The target is a DUF982 domain-containing protein from Rhizobiaceae: MSKWKTPVELTLDSTNHQTVHGPYAAAMLLMISWPTQNGKERERAERMCLKAVNERIDAADAREAFLSAIEEAGLTLESRGTDPLAA

The starting binder is a nanobody: EVQLVESGGGLVQPGGSLRLSCVGSGRISNILYRGWYRQAPGQEPEFLARIGRSGNIQYADSVKGRFTISRDLAKSTVYLQMDYLKPEDTAVYYCNALLMSTLENAWGQGTQVTVSS

Folding the sequences together gives this model.
């Protein structure tokens, strides 16, 4: 099953933290657990992730679509690396 | 890679206003969020505001109602309008971008804002 080199960590609600390692898990969250139903980026991400599961597109493209859906939904996304502000 | 350059910092009296700018260049399409942070000496860094690809905006409670984030997509520029400035707002202000490819932040060099009589 396709996996992402860098997993996506997000919070679906105040207590529901997820680490998503690839397009299959992302598609399941989009279809079953997503807080919005009619977002354009949500719909695109679902299609892209399912295509990536079937190896019809690059898994990295599905990951970018999933990230855009997270931003659209206003969900908390964990970022990597800290900079001059880390301290 | 993304490069960010802040401008607009300076000295202002309490109650005054400043508008910060952050010009982005490079792989702008790889950006998920653009935002603003600040850090005063001896203090923890502080999130202020961010704007996402879809235009969704989030503010820290401490600045809500006084600070406004906006953008000009044609200029690849993000702004922070700061009104009713207080001495407590004195800090180095940084713009940033969260990169989709790595989920790492790119940072500008920072611009000093000083609020003093």
């Amino acid at each position: 099953m396709s996996k992402w080199k860098t997993p996506v960590e997000l919070t679906l609600d105040s207590t529901n933290h997820q680490t998503v390692h690839g397009p299959y898990a992302a598609a399941m969250l989009l279809m079953i657990s997503w807080p919005t139903q009619n977002g354009k980026e949500r719909e695109r991400a679902e299609r892209m992730c399912l295509k990536a599961v079937n190896e019809r597109i690059d898994a990295a493209d599905a990951r970018e679509a999933f990230l855009s859906a997270i931003e659209e939904a206003g969900l908390t996304l964990e970022s990597r690396g800290t900079d001059p502000l880390a301290a | 890679e993304v490069q960010l350059v802040e401008s607009g910092g300076g000295l202002v009296q309490p109650g005054g206003s400043l508008r910060l700018s952050c010009v982005g260049s490079g792989r702008i399409s790889n950006i998920l969020y653009r935002g603003w942070y600040r850090q005063a000496p001896g203090q923890e860094p502080e999130f202020l505001a961010r704007i996402g690809r879809s235009g969704n905006i989030q503010y820290a409670d401490s600045v809500k109602g006084r600070f406004t984030i906006s953008r000009d997509l044609a200029k690849s520029t993000v702004y922070l309008q700061m009104d009713y400035l207080k001495p407590e707002d004195t800090a180095v202000y940084y713009c940033n971008a969260l990169l989709m490819s790595t989920l790492e932040n790119a940072w500008g060099q920072g611009t000093q804002v000083t609020v003093s009589s």

The site spans the target's helical residues from R63 to A73 and the loop that follows, out to L85. The binder's CDR1 and CDR2 gather around target E71, CDR3 reaches target R63 and L67, and framework residues meet target P84 and L85. Numbering is sequential along each chain, not by an antibody scheme, and every replacement is in the binder. All structures and binding outcomes here come from computation, not experiment.

## Step 1

Problem: Binder Y33 rests against target E71, while N105 grazes the target loop. What follows from Y to H at position 33 with N to L at position 105?

Solution: The variant is predicted to bind more weakly than the start, which remains the working design. No reliable pose emerges, and neither replacement can be blamed alone.

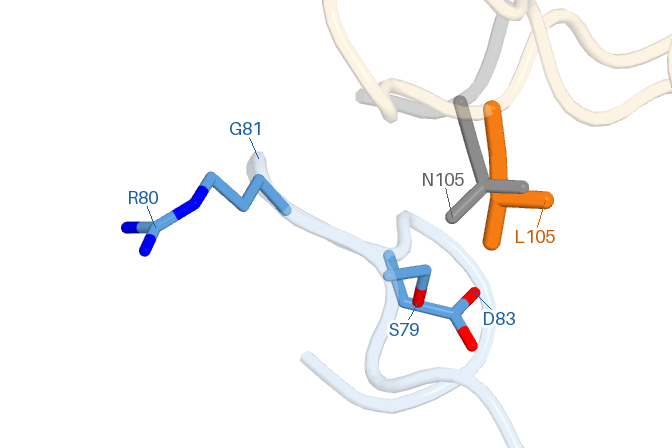
N to L at position 105, with the old side chain gray, the new one orange, and target S79, R80, G81 and D83 blue. The close-ups each come from a single predicted structure, whose polar contacts are dashed; the text follows the consensus of the predictions, so the two can differ.

## Step 2

Problem: Binder G52 just brushes target E71. What does G to R at position 52 do?

Solution: This design is predicted to bind far more weakly and has no dependable pose. Although arginine complements glutamate's charge, there is probably no room for it.

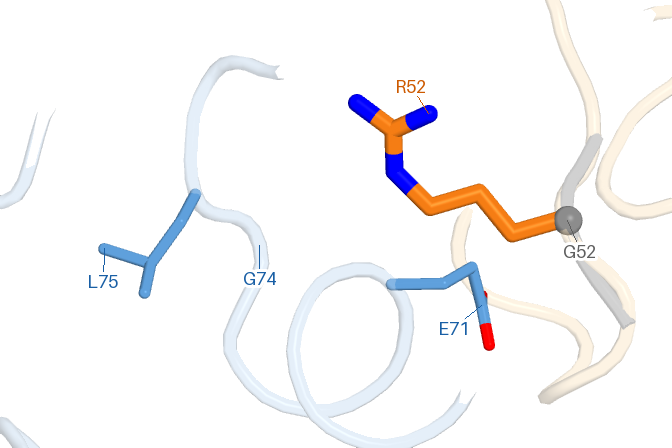
G to R at position 52, overlaid on the earlier pose, with target E71, G74 and L75.

## Step 3

Problem: Binder G52 skims target E71, while L103 lies against target L67 and R80, sharing a backbone hydrogen bond with the latter. How about G to N at position 52 with L to I at position 103?

Solution: Much weaker binding is predicted, without a trustworthy pose. Crowding at 52 is plausible, but isoleucine may contribute.

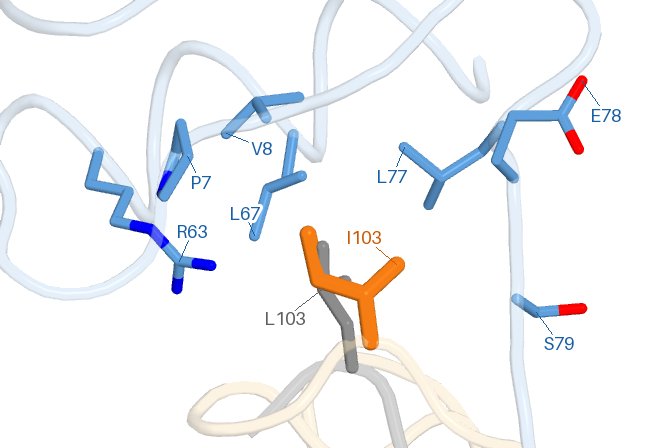
L to I at position 103, near target R63, L67 and L77.

## Step 4

Problem: Binder L32 nestles against target L67 and E71, and T102 hardly meets target T6 and R80. What comes of L to R at position 32 with T to S at position 102?

Solution: The nanobody is predicted to bind far more weakly and cannot be placed reliably. A charge against nonpolar target L67 is the likelier culprit, though the replacements are not separated.

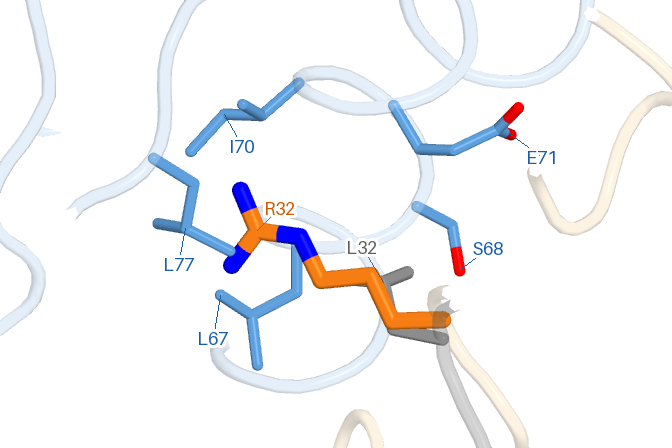
L to R at position 32, overlaid on the earlier pose, with target L67, I70 and E71.

## Step 5

Problem: Binder L103 contacts target L67 and R80. What happens with L to Q at position 103?

Solution: The variant is predicted to bind more tightly and becomes the working design. Q103 keeps those contacts and adds hydrogen bonds to target R63 and the backbone of E78. Binder N105 gains a hydrogen bond to target S79, while M100 loses target R63 and L67. Glutamine probably suits this mixed surface because its stem packs while its amide reaches polar partners.

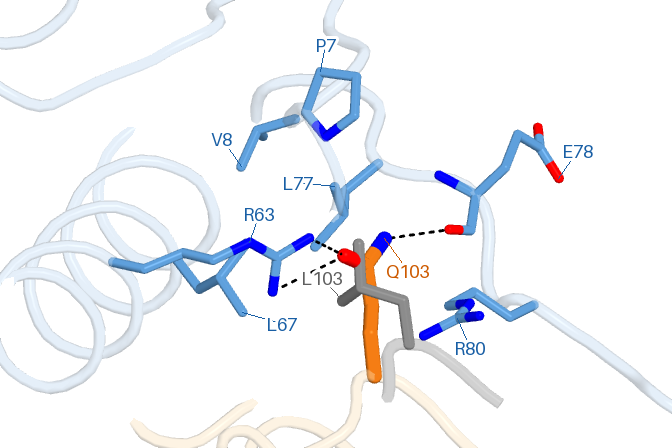
L to Q at position 103, among target R63, L67, E78 and R80.

## Step 6

Problem: Binder T102 only grazes target R80. How does T to W at position 102 fare?

Solution: Predicted binding is far weaker. W102 finds no lasting partner, binder N105 loses its bond to target S79, and binder W107 stops packing against target D83. The bulky ring may disturb CDR3.

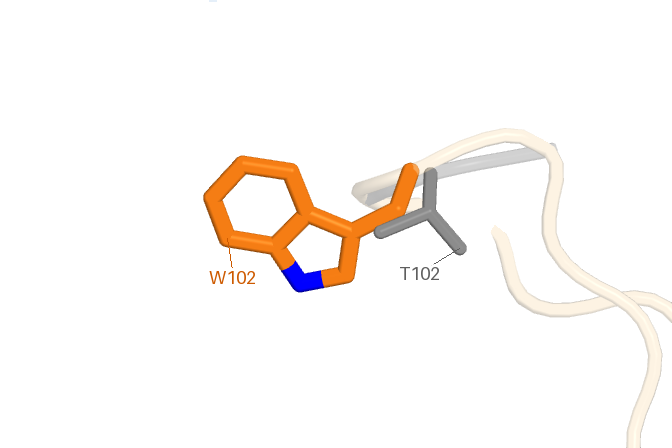
T to W at position 102, with no target residue near enough to draw.

## Step 7

Problem: Binder R53 brushes target S68 and E71, and N105 hydrogen-bonds to target S79 and the G81 backbone. What about R to Q at position 53 with N to D at position 105?

Solution: This design is predicted to bind more tightly, so both replacements carry forward. Q53 hydrogen-bonds to target S68 and, through its own backbone, to E71. D105 trades the old bonds for packing against target T82. Target L77 also gains packing from binder Y33 and a bond to its backbone from binder R50. The interface may be seated better, but neither replacement earns sole credit.

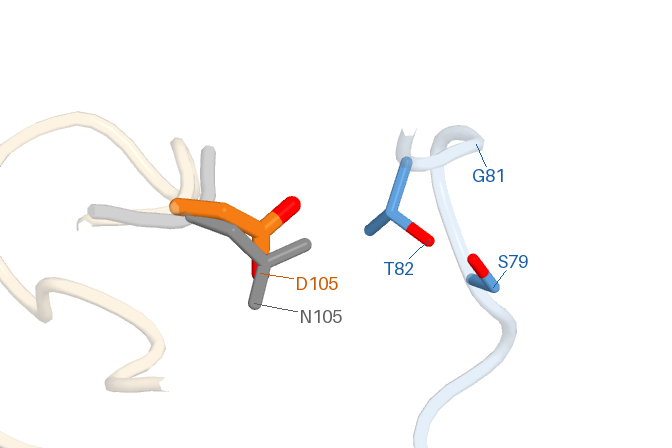
N to D at position 105, beside target S79, G81 and T82.

## Step 8

Problem: Binder Q58 lightly touches target L75 and T76. What does Q to K at position 58 bring?

Solution: The variant is predicted to bind much more weakly. K58 forms a salt bridge with target E55, but in a different pose. One charge pair apparently cannot make up for the earlier arrangement.

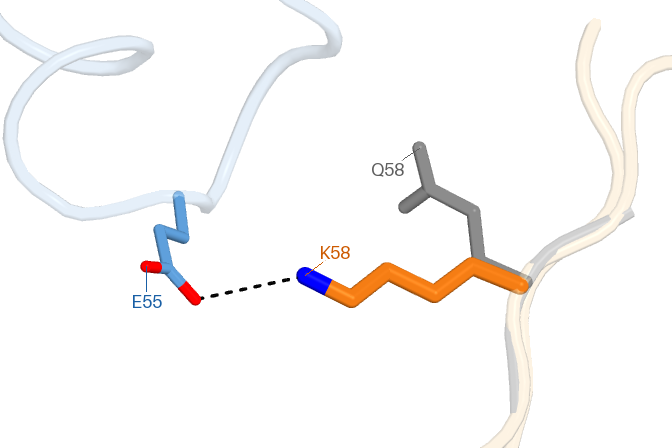
Q to K at position 58, with target E55 and the old binder overlaid on the new pose.

## Step 9

Problem: Binder M100 leans on target E64. What is the effect of M to L at position 100?

Solution: Tighter binding is predicted, and L100 joins the working design. It keeps target E64 and adds L67, probably because branched leucine fits this nonpolar patch of the helix better than flexible methionine.

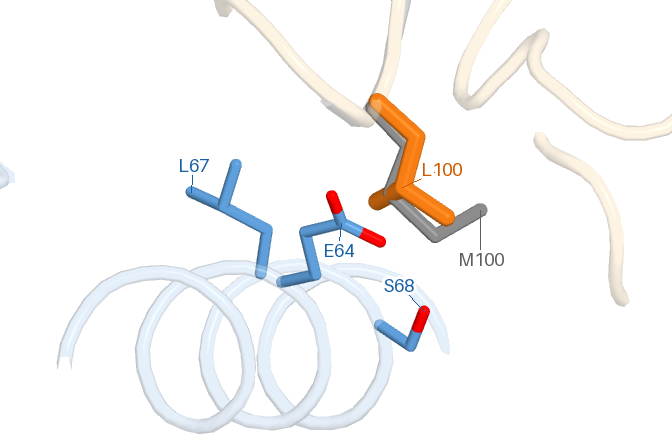
M to L at position 100, against target E64, L67 and S68.

## Step 10

Problem: Binder Q58 now skims target G74, L75 and T76. With L100 present, how does Q to K at position 58 fare?

Solution: Again, the design is predicted to bind far more weakly. The pose changes and K58 pairs with target E55, suggesting that lysine favors a competing placement.

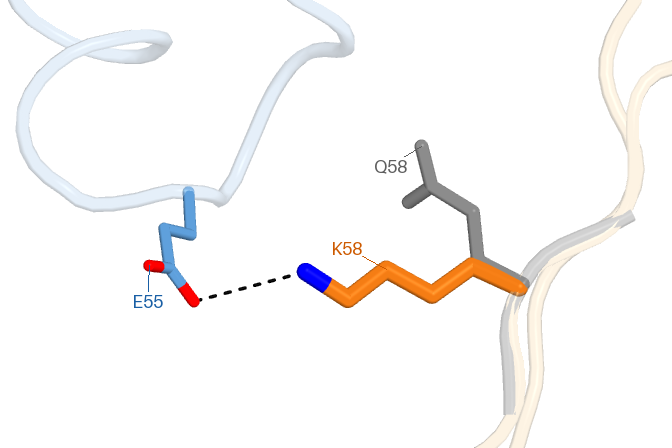
Q to K at position 58 near target E55, with the old binder superimposed on the new pose.

## Step 11

Problem: Binder S101 scarcely reaches target E64. What follows from S to T at position 101?

Solution: Predicted binding is about the same, and serine stays. T101 also just grazes target E64, so its methyl seems to add little. New CDR3 contacts with target S79 and R80 bring no evident benefit.

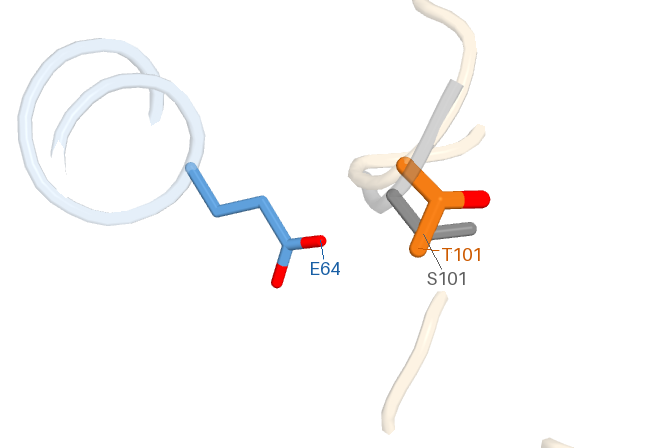
S to T at position 101, beside target E64.

## Step 12

Problem: Binder Q53 hydrogen-bonds to target S68. What happens on reverting Q to R at position 53?

Solution: The variant is predicted to bind about as tightly, and Q53 stays. R53 only brushes target S68 and E71, while CDR3 gains contacts with target S79 and R80. The S68 bond looks dispensable, hinting that D105 matters more in step 7.

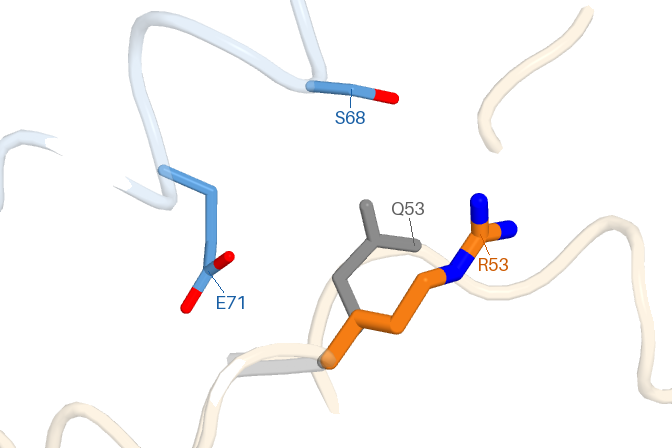
Q to R at position 53, near target S68 and E71.

## Step 13

Problem: Binder Q53 bonds to target S68, while Q103 bonds to target R63 and rests on L67 and L77. What about Q to R at position 53 with Q to T at position 103?

Solution: Predicted binding hardly changes, and the working design stands. R53 loses the S68 bond. T103 gives up target L77 but retains R63 and L67, and binder Q58 bonds to target L75's backbone. A smaller polar residue apparently serves at 103.

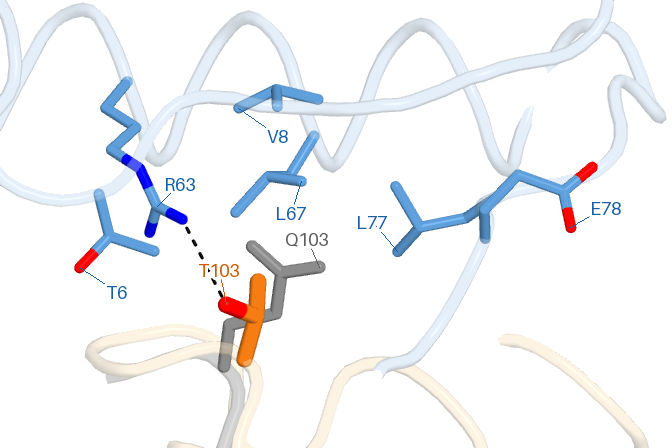
Q to T at position 103, among target R63, L67 and L77.

## Step 14

Problem: Binder G55 makes glancing contact with target E71. What does G to A at position 55 do?

Solution: The design is predicted to bind similarly, so glycine remains. A55 still just skims target E71, and the methyl seems tolerated. Hydrogen bonds appear from binder Q53's backbone to target E71 and from binder D105 to target T82.

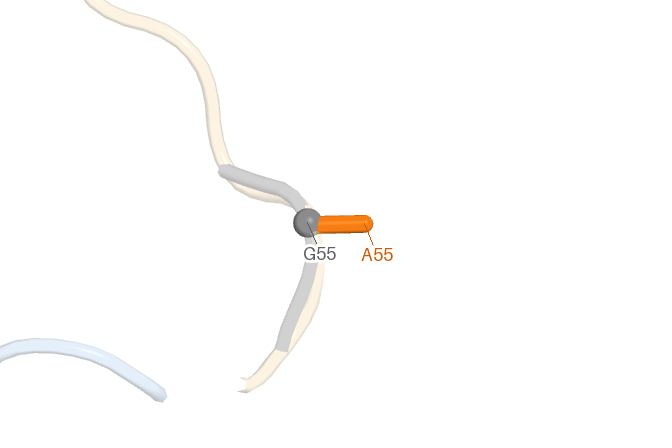
G to A at position 55, with no target residue within drawing range.

## Step 15

Problem: Binder Y33 lies against target E71 and L77, and L100 against target E64 and L67. What comes of Y to V at position 33 with L to P at position 100?

Solution: Far weaker binding is predicted, with no reliable pose. Valine lacks tyrosine's reach and proline constrains the backbone, so either could be responsible.

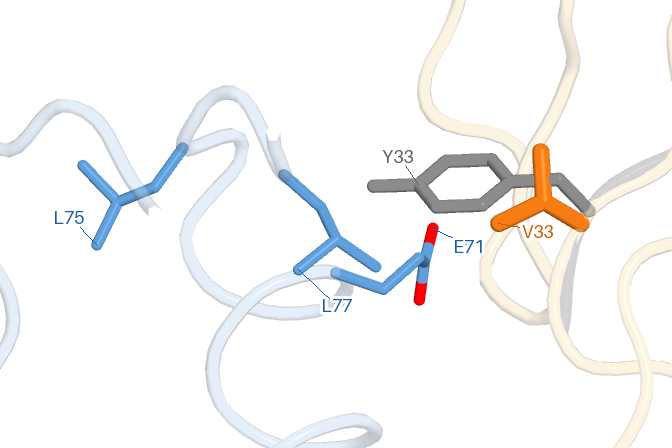
Y to V at position 33, overlaid on the earlier pose, with target E71, L75 and L77.

## Step 16

Problem: Binder R50 hydrogen-bonds to the backbone of target L77. How does R to G at position 50 fare?

Solution: The nanobody is predicted to bind much more weakly, and its placement becomes uncertain. Glycine cannot supply that side-chain bond and may also loosen CDR2.

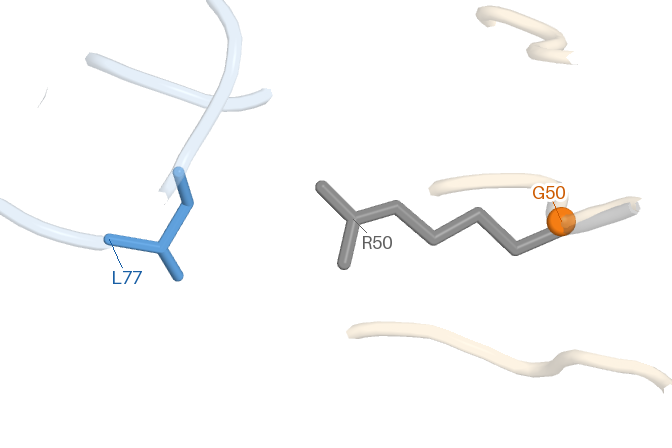
R to G at position 50, overlaid on the earlier pose, with target L77.

## Step 17

Problem: Binder G52 and S101 lightly touch target E71 and E64, respectively. What about G to Y at position 52 with S to R at position 101?

Solution: This variant is predicted to bind far more weakly, without a convincing pose. Crowding would fit every replacement tried at 52, though R101 may share the blame.

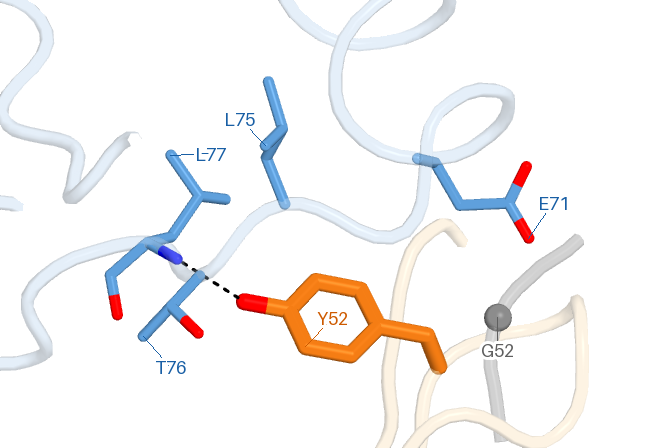
G to Y at position 52, near target E71, L75, T76 and L77.

## What the predictions favor

The best design is the working design from step 9: EVQLVESGGGLVQPGGSLRLSCVGSGRISNILYRGWYRQAPGQEPEFLARIGQSGNIQYADSVKGRFTISRDLAKSTVYLQMDYLKPEDTAVYYCNALLLSTQEDAWGQGTQVTVSS

It carries Q53, L100, Q103 and D105, has a confidently modelled interface, and is predicted to bind far more tightly than the start.

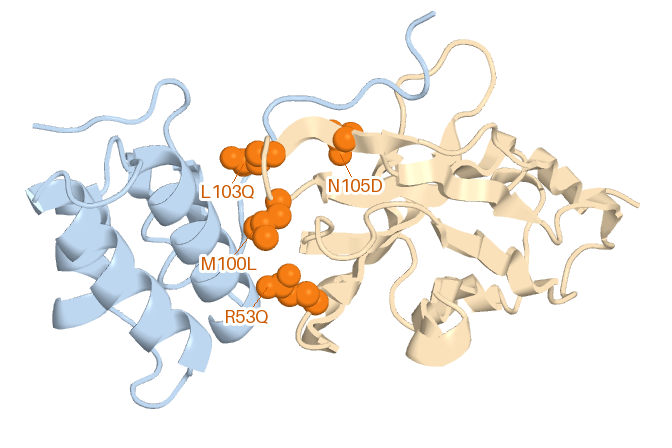
The final complex, with the target pale blue, the binder pale orange and the changed side chains as orange spheres.

At the target helix, the predictions favor nonpolar packing edged with hydrogen bonds. Binder L32 and L100 cover target L67, while polar S54 and N56 hold target E71. Binder position 103 suits glutamine or threonine, which both pack and bond to target R63. Along the target loop, the binder's aromatic Y33 and long hydrogen-bond donor R50 engage target L77, and framework P45, Y94 and W107 pack around target P84.

The predictions tolerate the binder's R53, A55 and T101, but favor keeping glycine at 52 and arginine at 50. They argue against lysine at 58 and tryptophan at 102. Less certainly, since these come from paired replacements, they also disfavor arginine at 32, smaller residues at 33 and proline at 100.